# Antibody Fv substitutions against a DXP reductoisomerase C-terminal domain-containing protein

Target sequence: MRLAKEAGSSGCCLPAVYNAANEECVAAFVAGRLPFLGMVETLERVLDEAPDFDEPGTVEDVLAAETWARSHAQRIIGEGA

Starting Fv: VH: QVQLVQSGAEVKKPGASVKVSCKASGYTFTNLQIHWVRQAPGQGLEWIGKINLLLLKTHFNQKFEDRATLTVDRSTSTVYMELSSLRSEDTAVYYCAKNSGFGLLYWGQGTTVTVSS VL: DIQMTQSPSSLSASVGDRVTITCRTSGNIYNELAWYQQKPGKAPKLLIYNADTLEDAVPSRFSGSGSGTDYTLTISSLQPEDFATYYCQHTLDGISTFGGGTKVEIK

This is the structural model for those sequences.
């Protein structure tokens, strides 16, 4: 909840980063590869490790941010496995 | 235009602390991260740490974890780096920098800190 | 922590030479690598980020390549203004390290 609020209160691309990473966390949680607390830790790392995205963001910028966020989340989840 | 303006040069004695300011202007940021980097005379670049102003989190080079502190005054868009227990080896130019993507694009002018007895 | 080894530490070259500088890491950094140019008395200047992406207004004679643990900065035809010190930097996992630097000197 706090992480979603922080992402939603910033400008371009962070909401997309949060949502894309959360989708990967949910998939891993449902598959039994990630516990619930691991989802929170993964999301916090993704937001903290994400680069600053320029404003205003293009559609291409948003798509690139989403692709990065999914790959980054998958890597973090894999570290815990 | 993003600008990072740092406080002026400092001369300190061993054992003292120094606090360097970095004022950011000319921007709209979504995930403001300010990095600190130093360079001793004739030496390479050394990353000290960063502060993420959205999440209020700091990360440090392990070498500096016990001596470095990063703080922010959001009302003035100013970040502060404090280094305690100074030694002569801490004599360096200290830079603040702001990332864009995975690179440090915007750099302050540098603050010379001299530690001498 | 990821260790960064930059080589060579210095080189001498003539205008027009092709210059190659390498940066090797102790573990995969997933292309989260930048290259900087620094002239004496100045702050570093970002040349390349994401291993191979040229920053705006940087001349096209600069290029970056590599992946995994091995990364390269290339200057295809050295110009007089390119005599400087070059640094690589990783930014993996919210922490960062710079390479030791490469001083490019006129021959």
């Amino acid at each position: 909840m706090r992480l979603a609020k922080e992402a939603g209160s910033s400008g371009c691309c962070l909401p997309a980063v949060y949502n894309a990473a959360n989708e990967e966390c949910v998939a891993a949680f449902v598959a039994g590869r990630l516990p619930f607390l691991g989802m929170v830790e993964t999301l916090e790392r993704v937001l903290d490790e994400a680069p600053d995205f320029d404003e205003p963001g293009t559609v291409e910028d948003v798509l690139a941010a989403e692709t990065w966020a999914r790959s980054h989340a998958q890597r973090i989840i894999g570290e815990g496995a | 235009q993003v600008q990072l303006v740092q406080s002026g040069a400092e001369v300190k004695k061993p054992g003292a602390s120094v606090k360097v300011s970095c004022k950011a202007s000319g921007y709209t940021f979504t995930n403001l991260q300010i990095h600190w980097v130093r360079q001793a005379p004739g030496q390479g670049l050394e990353w000290i740490g960063k502060i993420n102003l959205l999440l209020l989190k700091t990360h440090f080079n392990q070498k500096f974890e016990d001596r470095a502190t990063l703080t922010v005054d959001r009302s003035t868009s100013t970040v502060y780096m404090e280094l305690s227990s100074l030694r002569s080896e801490d004599t360096a130019v200290y830079y603040c920098a702001k990332n864009s993507g995975f690179g440090l694009l915007y750099w302050g002018q540098g603050t010379t800190v001299t530690v001498s007895s | 922590d990821i260790q960064m080894t930059q080589s060579p530490s210095s080189l001498s070259a003539s205008v027009g030479d092709r210059v190659t500088i390498t940066c090797r890491t102790s573990g995969n950094i997933y292309n989260e690598l930048a290259w900087y140019q620094q002239k004496p008395g100045k702050a570093p200047k970002l040349l390349i980020y994401n291993a191979d992406t040229l920053e705006d207004a940087v001349p096209s004679r600069f290029s970056g390549s590599g992946s995994g643990t091995d990364y390269t900065l290339t200057i295809s035809s050295l110009q007089p203004e390119d005599f400087a010190t070059y640094y690589c930097q990783h930014t993996l996992d919210g922490i960062s390290t710079f390479g030791g630097g490469t001083k490019v000197e006129i021959k």

The target is a DXP reductoisomerase C-terminal domain-containing protein. Its site runs from an acidic helix bearing E44, D48 and E49 into a loop bearing D52, D54 and E55. L14, L47, P51 and W68 offer nonpolar surface, and R45 and R75 add positive charge.

All structures and outcomes here come from computation, not measurement. Binder residues are marked HC (heavy chain) or LC (light chain), unmarked residues belong to the target, and numbering is sequential along each chain. Each step is compared with the parent sequence, the best design so far.

## The CDR3 loops and the charged surface

Step 1 combines HC N99L, HC S100N and LC D93G, giving a better predicted binder. LC D93 forms salt bridges with R45 and R75 but also sits near E49 and E79, so glycine may relieve repulsion. HC L99 adds P51 to the existing D52 contact, and HC N100 preserves a hydrogen bond to D54. All three carry forward, their separate effects unresolved.

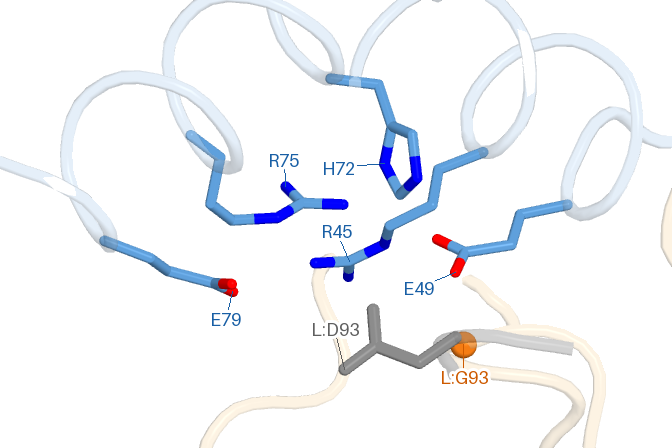
LC D93G near R45, E49, R75 and E79, with the old side chain gray, the new orange and target residues blue. Each close-up shows one of several predicted models, with close polar atoms joined by dashes; the text follows the consensus of the predictions, so the two can differ.

## The D48 helix and its surroundings

Step 2, HC K50N with HC L54Q, yields a poorer predicted binder. In CDR-H2, HC N50 loses the lysine's salt bridge and hydrogen bond to D48, and neighboring residues also lose D48 contacts. HC Q54 leaves E6 and only grazes L14. The broad retreat from D48 may explain the decline.

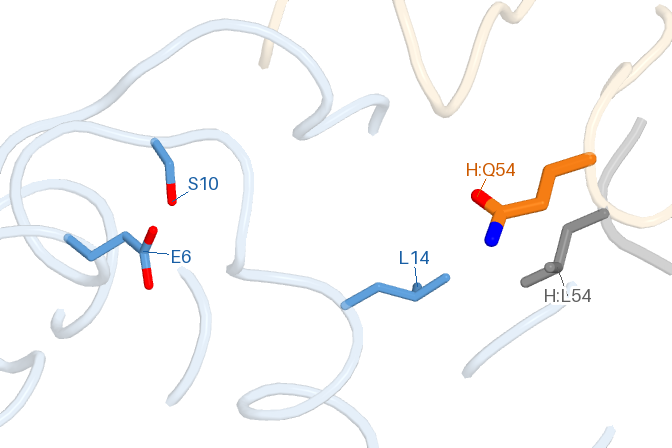
HC L54Q beside E6, S10 and L14.

In step 3, HC L32W, LC L92M and LC G94S leave predicted binding about the same, and the parent sequence stays. Before and after, these positions only brush the target, near D52, R75 and E49 respectively. HC K50 releases D48, but new contacts from HC N52 and HC H59 may compensate.

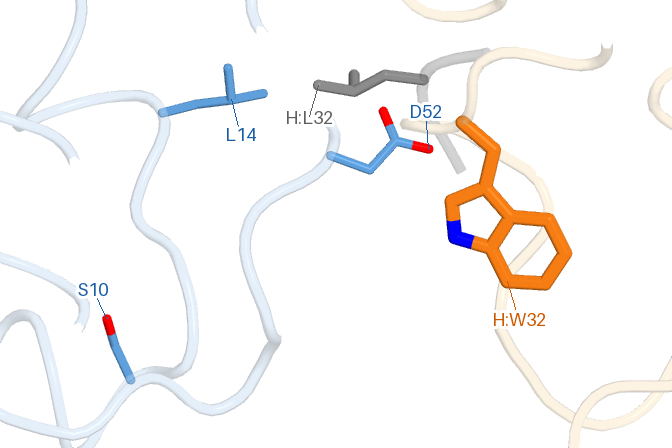
HC L32W with S10, L14 and D52.

Step 4 introduces HC N52K, HC L54W and LC G93A, and the result is a far poorer predicted binder. In the parent sequence, HC N52 hydrogen-bonds to D48, HC L54 rests against E6 and LC G93 skims E49. Larger side chains might crowd the interface, but the variant has no reliably modelled placement to show this.

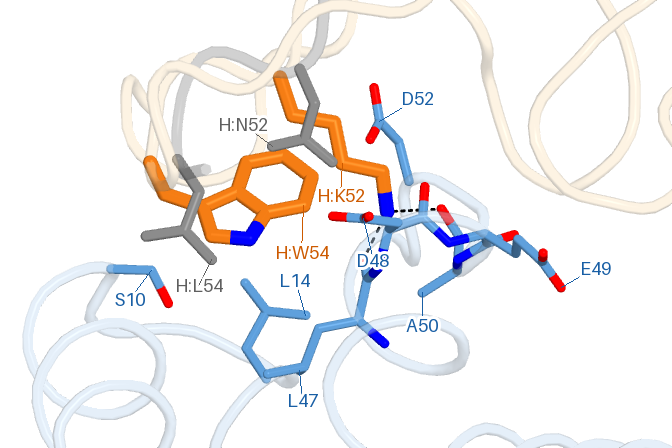
HC L54W and HC N52K with L14, L47 and D48.

A poorer predicted binder comes from step 5, with HC L32N, LC Y30T and LC G94K. HC N32 remains marginal at D52, and LC T30 keeps the R75 contact with a smaller side chain. LC K94 now lies against R45, a potentially unfavorable pairing of positive charges, while HC K50 and HC K57 lose their salt bridges to D48.

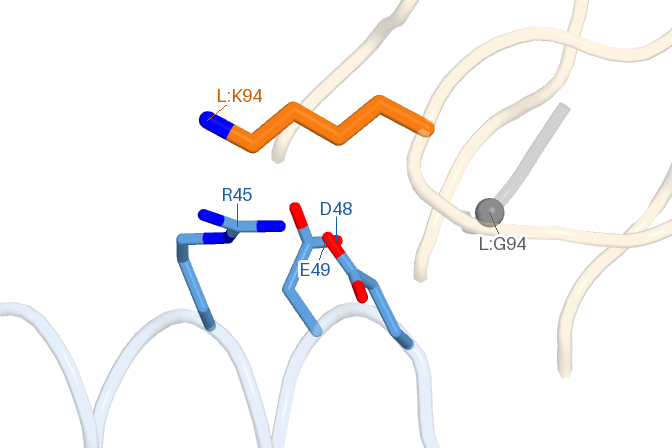
LC G94K near R45, D48 and E49.

With HC L55K, HC G101H and LC Y30Q, step 6 produces a far poorer predicted binder. The original residues supply packing against L47 and D48, a backbone hydrogen bond to D52, and contact with R75, respectively. The new complex is too uncertain to reveal which change matters.

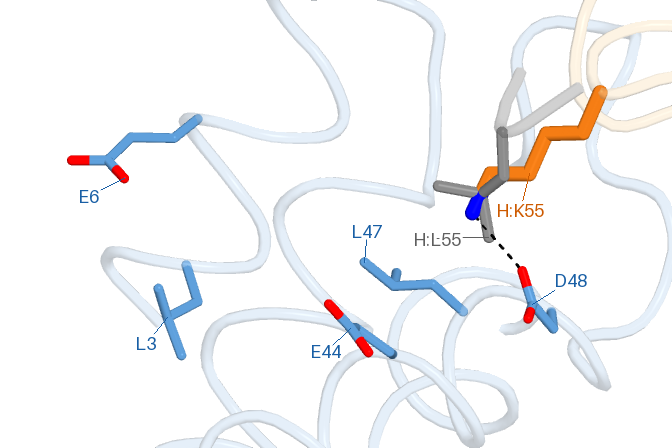
HC L55K with E44, L47 and D48.

Step 7 pairs HC T30N with LC G94S for a comparable predicted binder, which is not retained. HC N30 turns a faint S10 contact into a hydrogen bond to its backbone, while LC S94 stays peripheral. The D48 contacts rearrange as in step 3, and HC Q33 loses its bond to D52, so gains and losses may cancel.

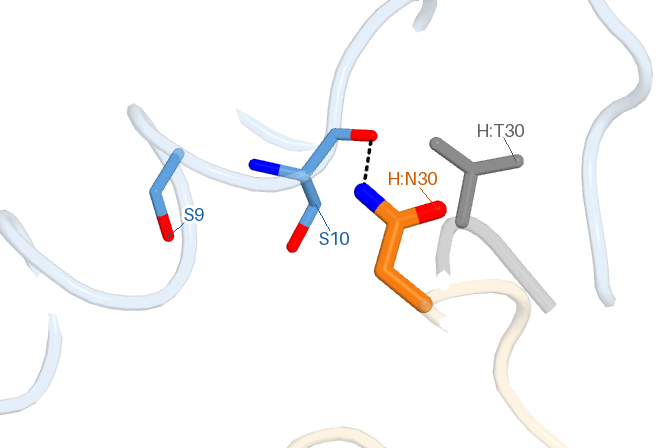
HC T30N beside S9 and S10.

## The nonpolar patches at P51 and L14

In step 8, HC Y27R, HC F102G and LC L92R make a poorer predicted binder. The arginines replace slight contacts with salt bridges, HC R27 to D52 and LC R92 to E79, although the latter also approaches the like charges of R45 and R75. Glycine removes the CDR-H3 ring that covers P51 and W68, and the Fv shifts on the target. Lost packing and repulsion plausibly outweigh the new charge pairs.

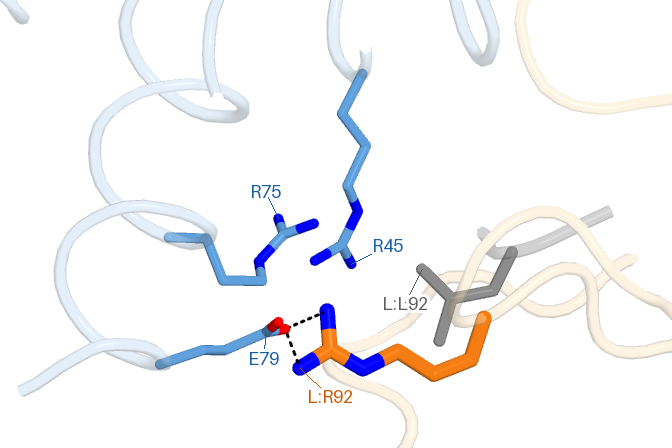
LC L92R among R45, R75 and E79.

Step 9, comprising HC L54M, HC L99N and HC F102L, also gives a poorer predicted binder. HC M54 extends from E6 to L14 and L47, but HC N99 gives up P51 and HC L102 no longer reaches W68. Together with step 8, this suggests that covering P51 and W68 matters.

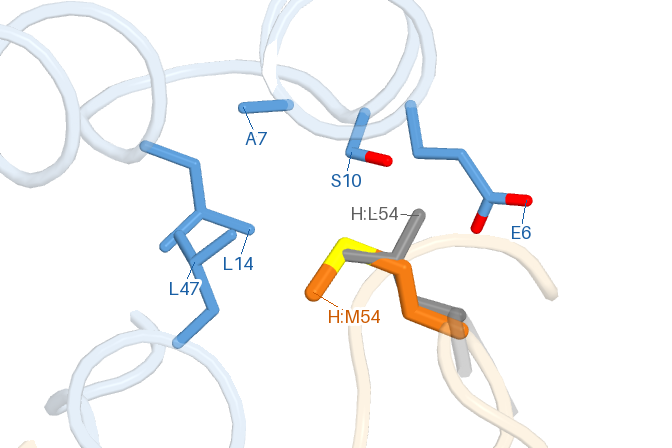
HC L54M with E6, L14 and L47.

HC L54F, HC L55I and LC L92Y make the step 10 variant a better predicted binder. HC F54 meets L14 where leucine meets E6, and HC I55 keeps D48 while losing L47. LC Y92 replaces a glancing R75 contact with packing against H72, and HC F102 gains A50. The new rings may fill the interface more fully, though neither is tested alone. All three substitutions enter the parent sequence.

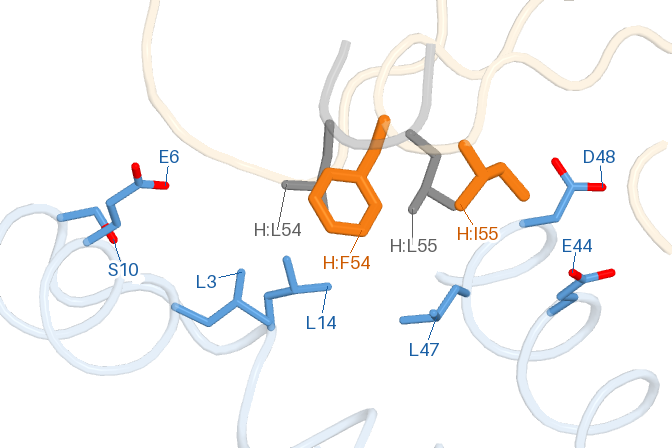
HC L55I and HC L54F near E6, L14, L47 and D48.

## The acidic loop from D52 to E55

Step 11 applies HC Q33T and HC L105K, producing a better predicted binder, and both carry forward. The shorter HC T33 gives up hydrogen bonds to A50 and D52. HC K105 forms a salt bridge with D54, where leucine has no lasting contact. HC Y106 takes over a D54 hydrogen bond from HC N100, and HC Y27 bonds to D52. Added positive charge probably suits this acidic loop, but the threonine may also contribute.

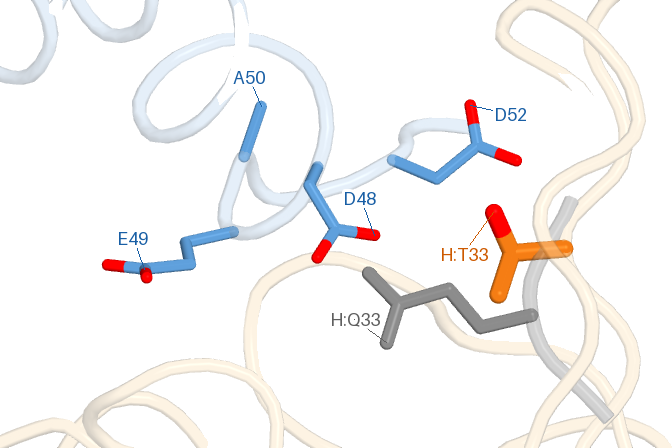
HC Q33T with D48, A50 and D52.

Step 12, HC N100S with HC L104I, results in a poorer predicted binder. Serine loses the asparagine's hydrogen bond to the D54 backbone, while HC position 104 makes no stable contact in either form. HC Y27 and HC T28 also lose contacts with F53 and E55, suggesting that the disturbance spreads to CDR-H1.

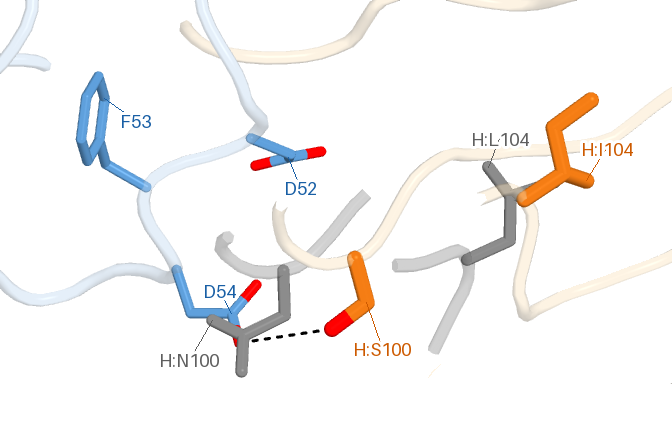
HC N100S and HC L104I with D52, F53 and D54.

## Aromatic contacts along the target helices

In step 13, HC F102Y and LC Y30W give a far poorer predicted binder. HC Y102 retains P51 and W68 but loses A50, and LC W30 still lies against R75. The CDR-H1 contacts lost in step 12 disappear here too. The added hydroxyl or larger ring may fit badly, although the contacts do not fully explain so large a decline.

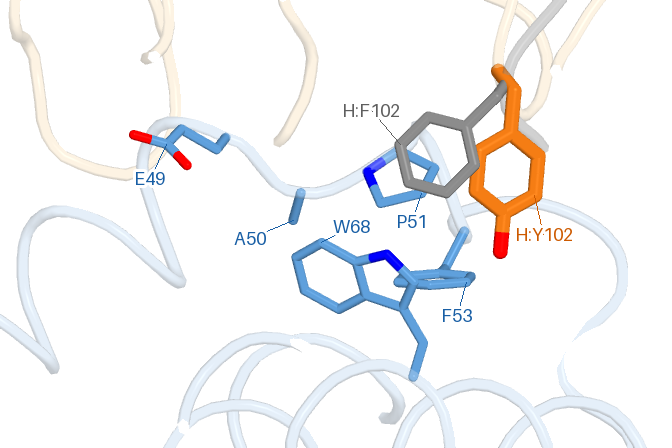
HC F102Y beside A50, P51 and W68.

The step 14 variant, carrying LC Y30D and LC Y92F, is a poorer predicted binder. LC D30 scarcely reaches R75 despite its complementary charge, whereas tyrosine lies against it. LC F92 loses H72 and only grazes R75. One or both tyrosines therefore appear useful along this helix.

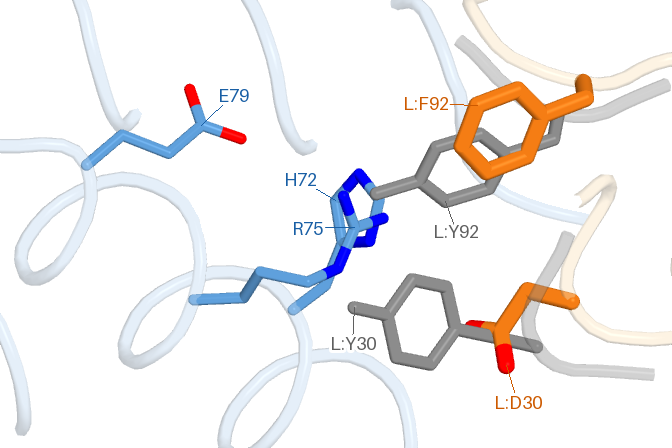
LC Y92F and LC Y30D near H72, R75 and E79.

Step 15 combines HC K50I, HC F54Y and LC G93N into a far poorer predicted binder. HC F54 by now contacts E6, L14 and L47, and tyrosine keeps these while adding hydrogen bonds to the backbone of L3, E6 and A7. LC N93 trades glycine's slight E49 contact for a bond to R45. However, HC I50 cannot pair with D48 as lysine does, and LC Y92 leaves H72. These losses, or the cost of burying polar groups, may outweigh the new bonds.

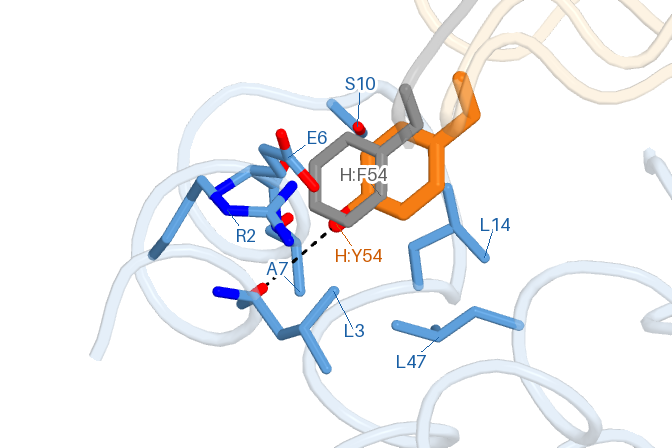
HC F54Y with L3, E6, A7, L14 and L47.

LC Y30I, LC Y92V and LC G93K, in step 16, likewise yield a far poorer predicted binder. LC I30 maintains contact with R75, but the small LC V92 loses H72. LC K93 places a positive charge against R45, and HC K105 loses its salt bridge to D54. Repulsion and reduced packing are both plausible causes.

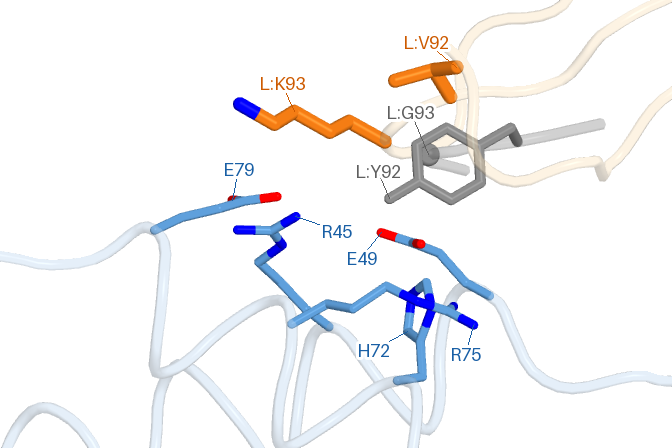
LC G93K and LC Y92V near R45, E49, H72 and R75.

## The whole interface

The best design is that of step 11, a far better predicted binder than the starting Fv. It carries HC Q33T, HC L54F, HC L55I, HC N99L, HC S100N, HC L105K, LC L92Y and LC D93G.

Final Fv: VH: QVQLVQSGAEVKKPGASVKVSCKASGYTFTNLTIHWVRQAPGQGLEWIGKINLFILKTHFNQKFEDRATLTVDRSTSTVYMELSSLRSEDTAVYYCAKLNGFGLKYWGQGTTVTVSS VL: DIQMTQSPSSLSASVGDRVTITCRTSGNIYNELAWYQQKPGKAPKLLIYNADTLEDAVPSRFSGSGSGTDYTLTISSLQPEDFATYYCQHTYGGISTFGGGTKVEIK

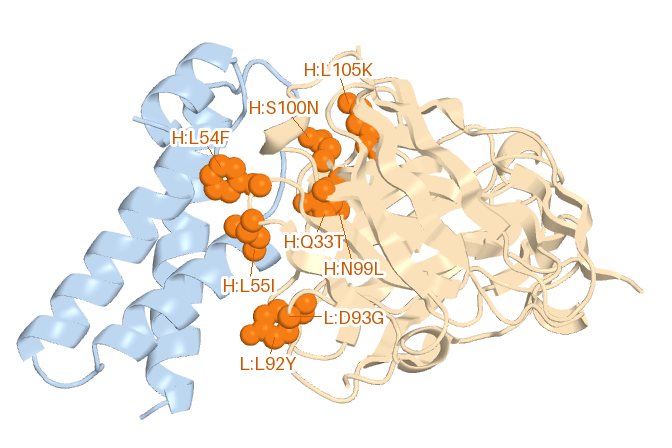
The final complex, with the target pale blue, the binder pale orange and side chains that differ from the start as orange spheres.

Because every step changes several residues, individual preferences remain inferences. The predictions favor lysines facing the target's aspartates: HC K50 at D48, HC K98 at D52 and HC K105 at D54. Hydrogen bonds from HC Y27, HC T28, HC N100, HC Y106 and the HC G101 backbone line the acidic loop. They also favor phenylalanine at HC 102, against A50, P51 and W68, and at HC 54, against L14 and L47, with nonpolar HC I55 alongside. On the light chain, the preferred combination is LC Y30 at R75, LC Y92 at H72 and a small, uncharged LC G93.

The predictions disfavor positive charge at LC 92 to 94, near R45, as well as smaller replacements for the contacting rings and tyrosine in place of either phenylalanine. Extra hydrogen bonds or salt bridges do not by themselves ensure a better predicted binder, particularly when existing packing is lost.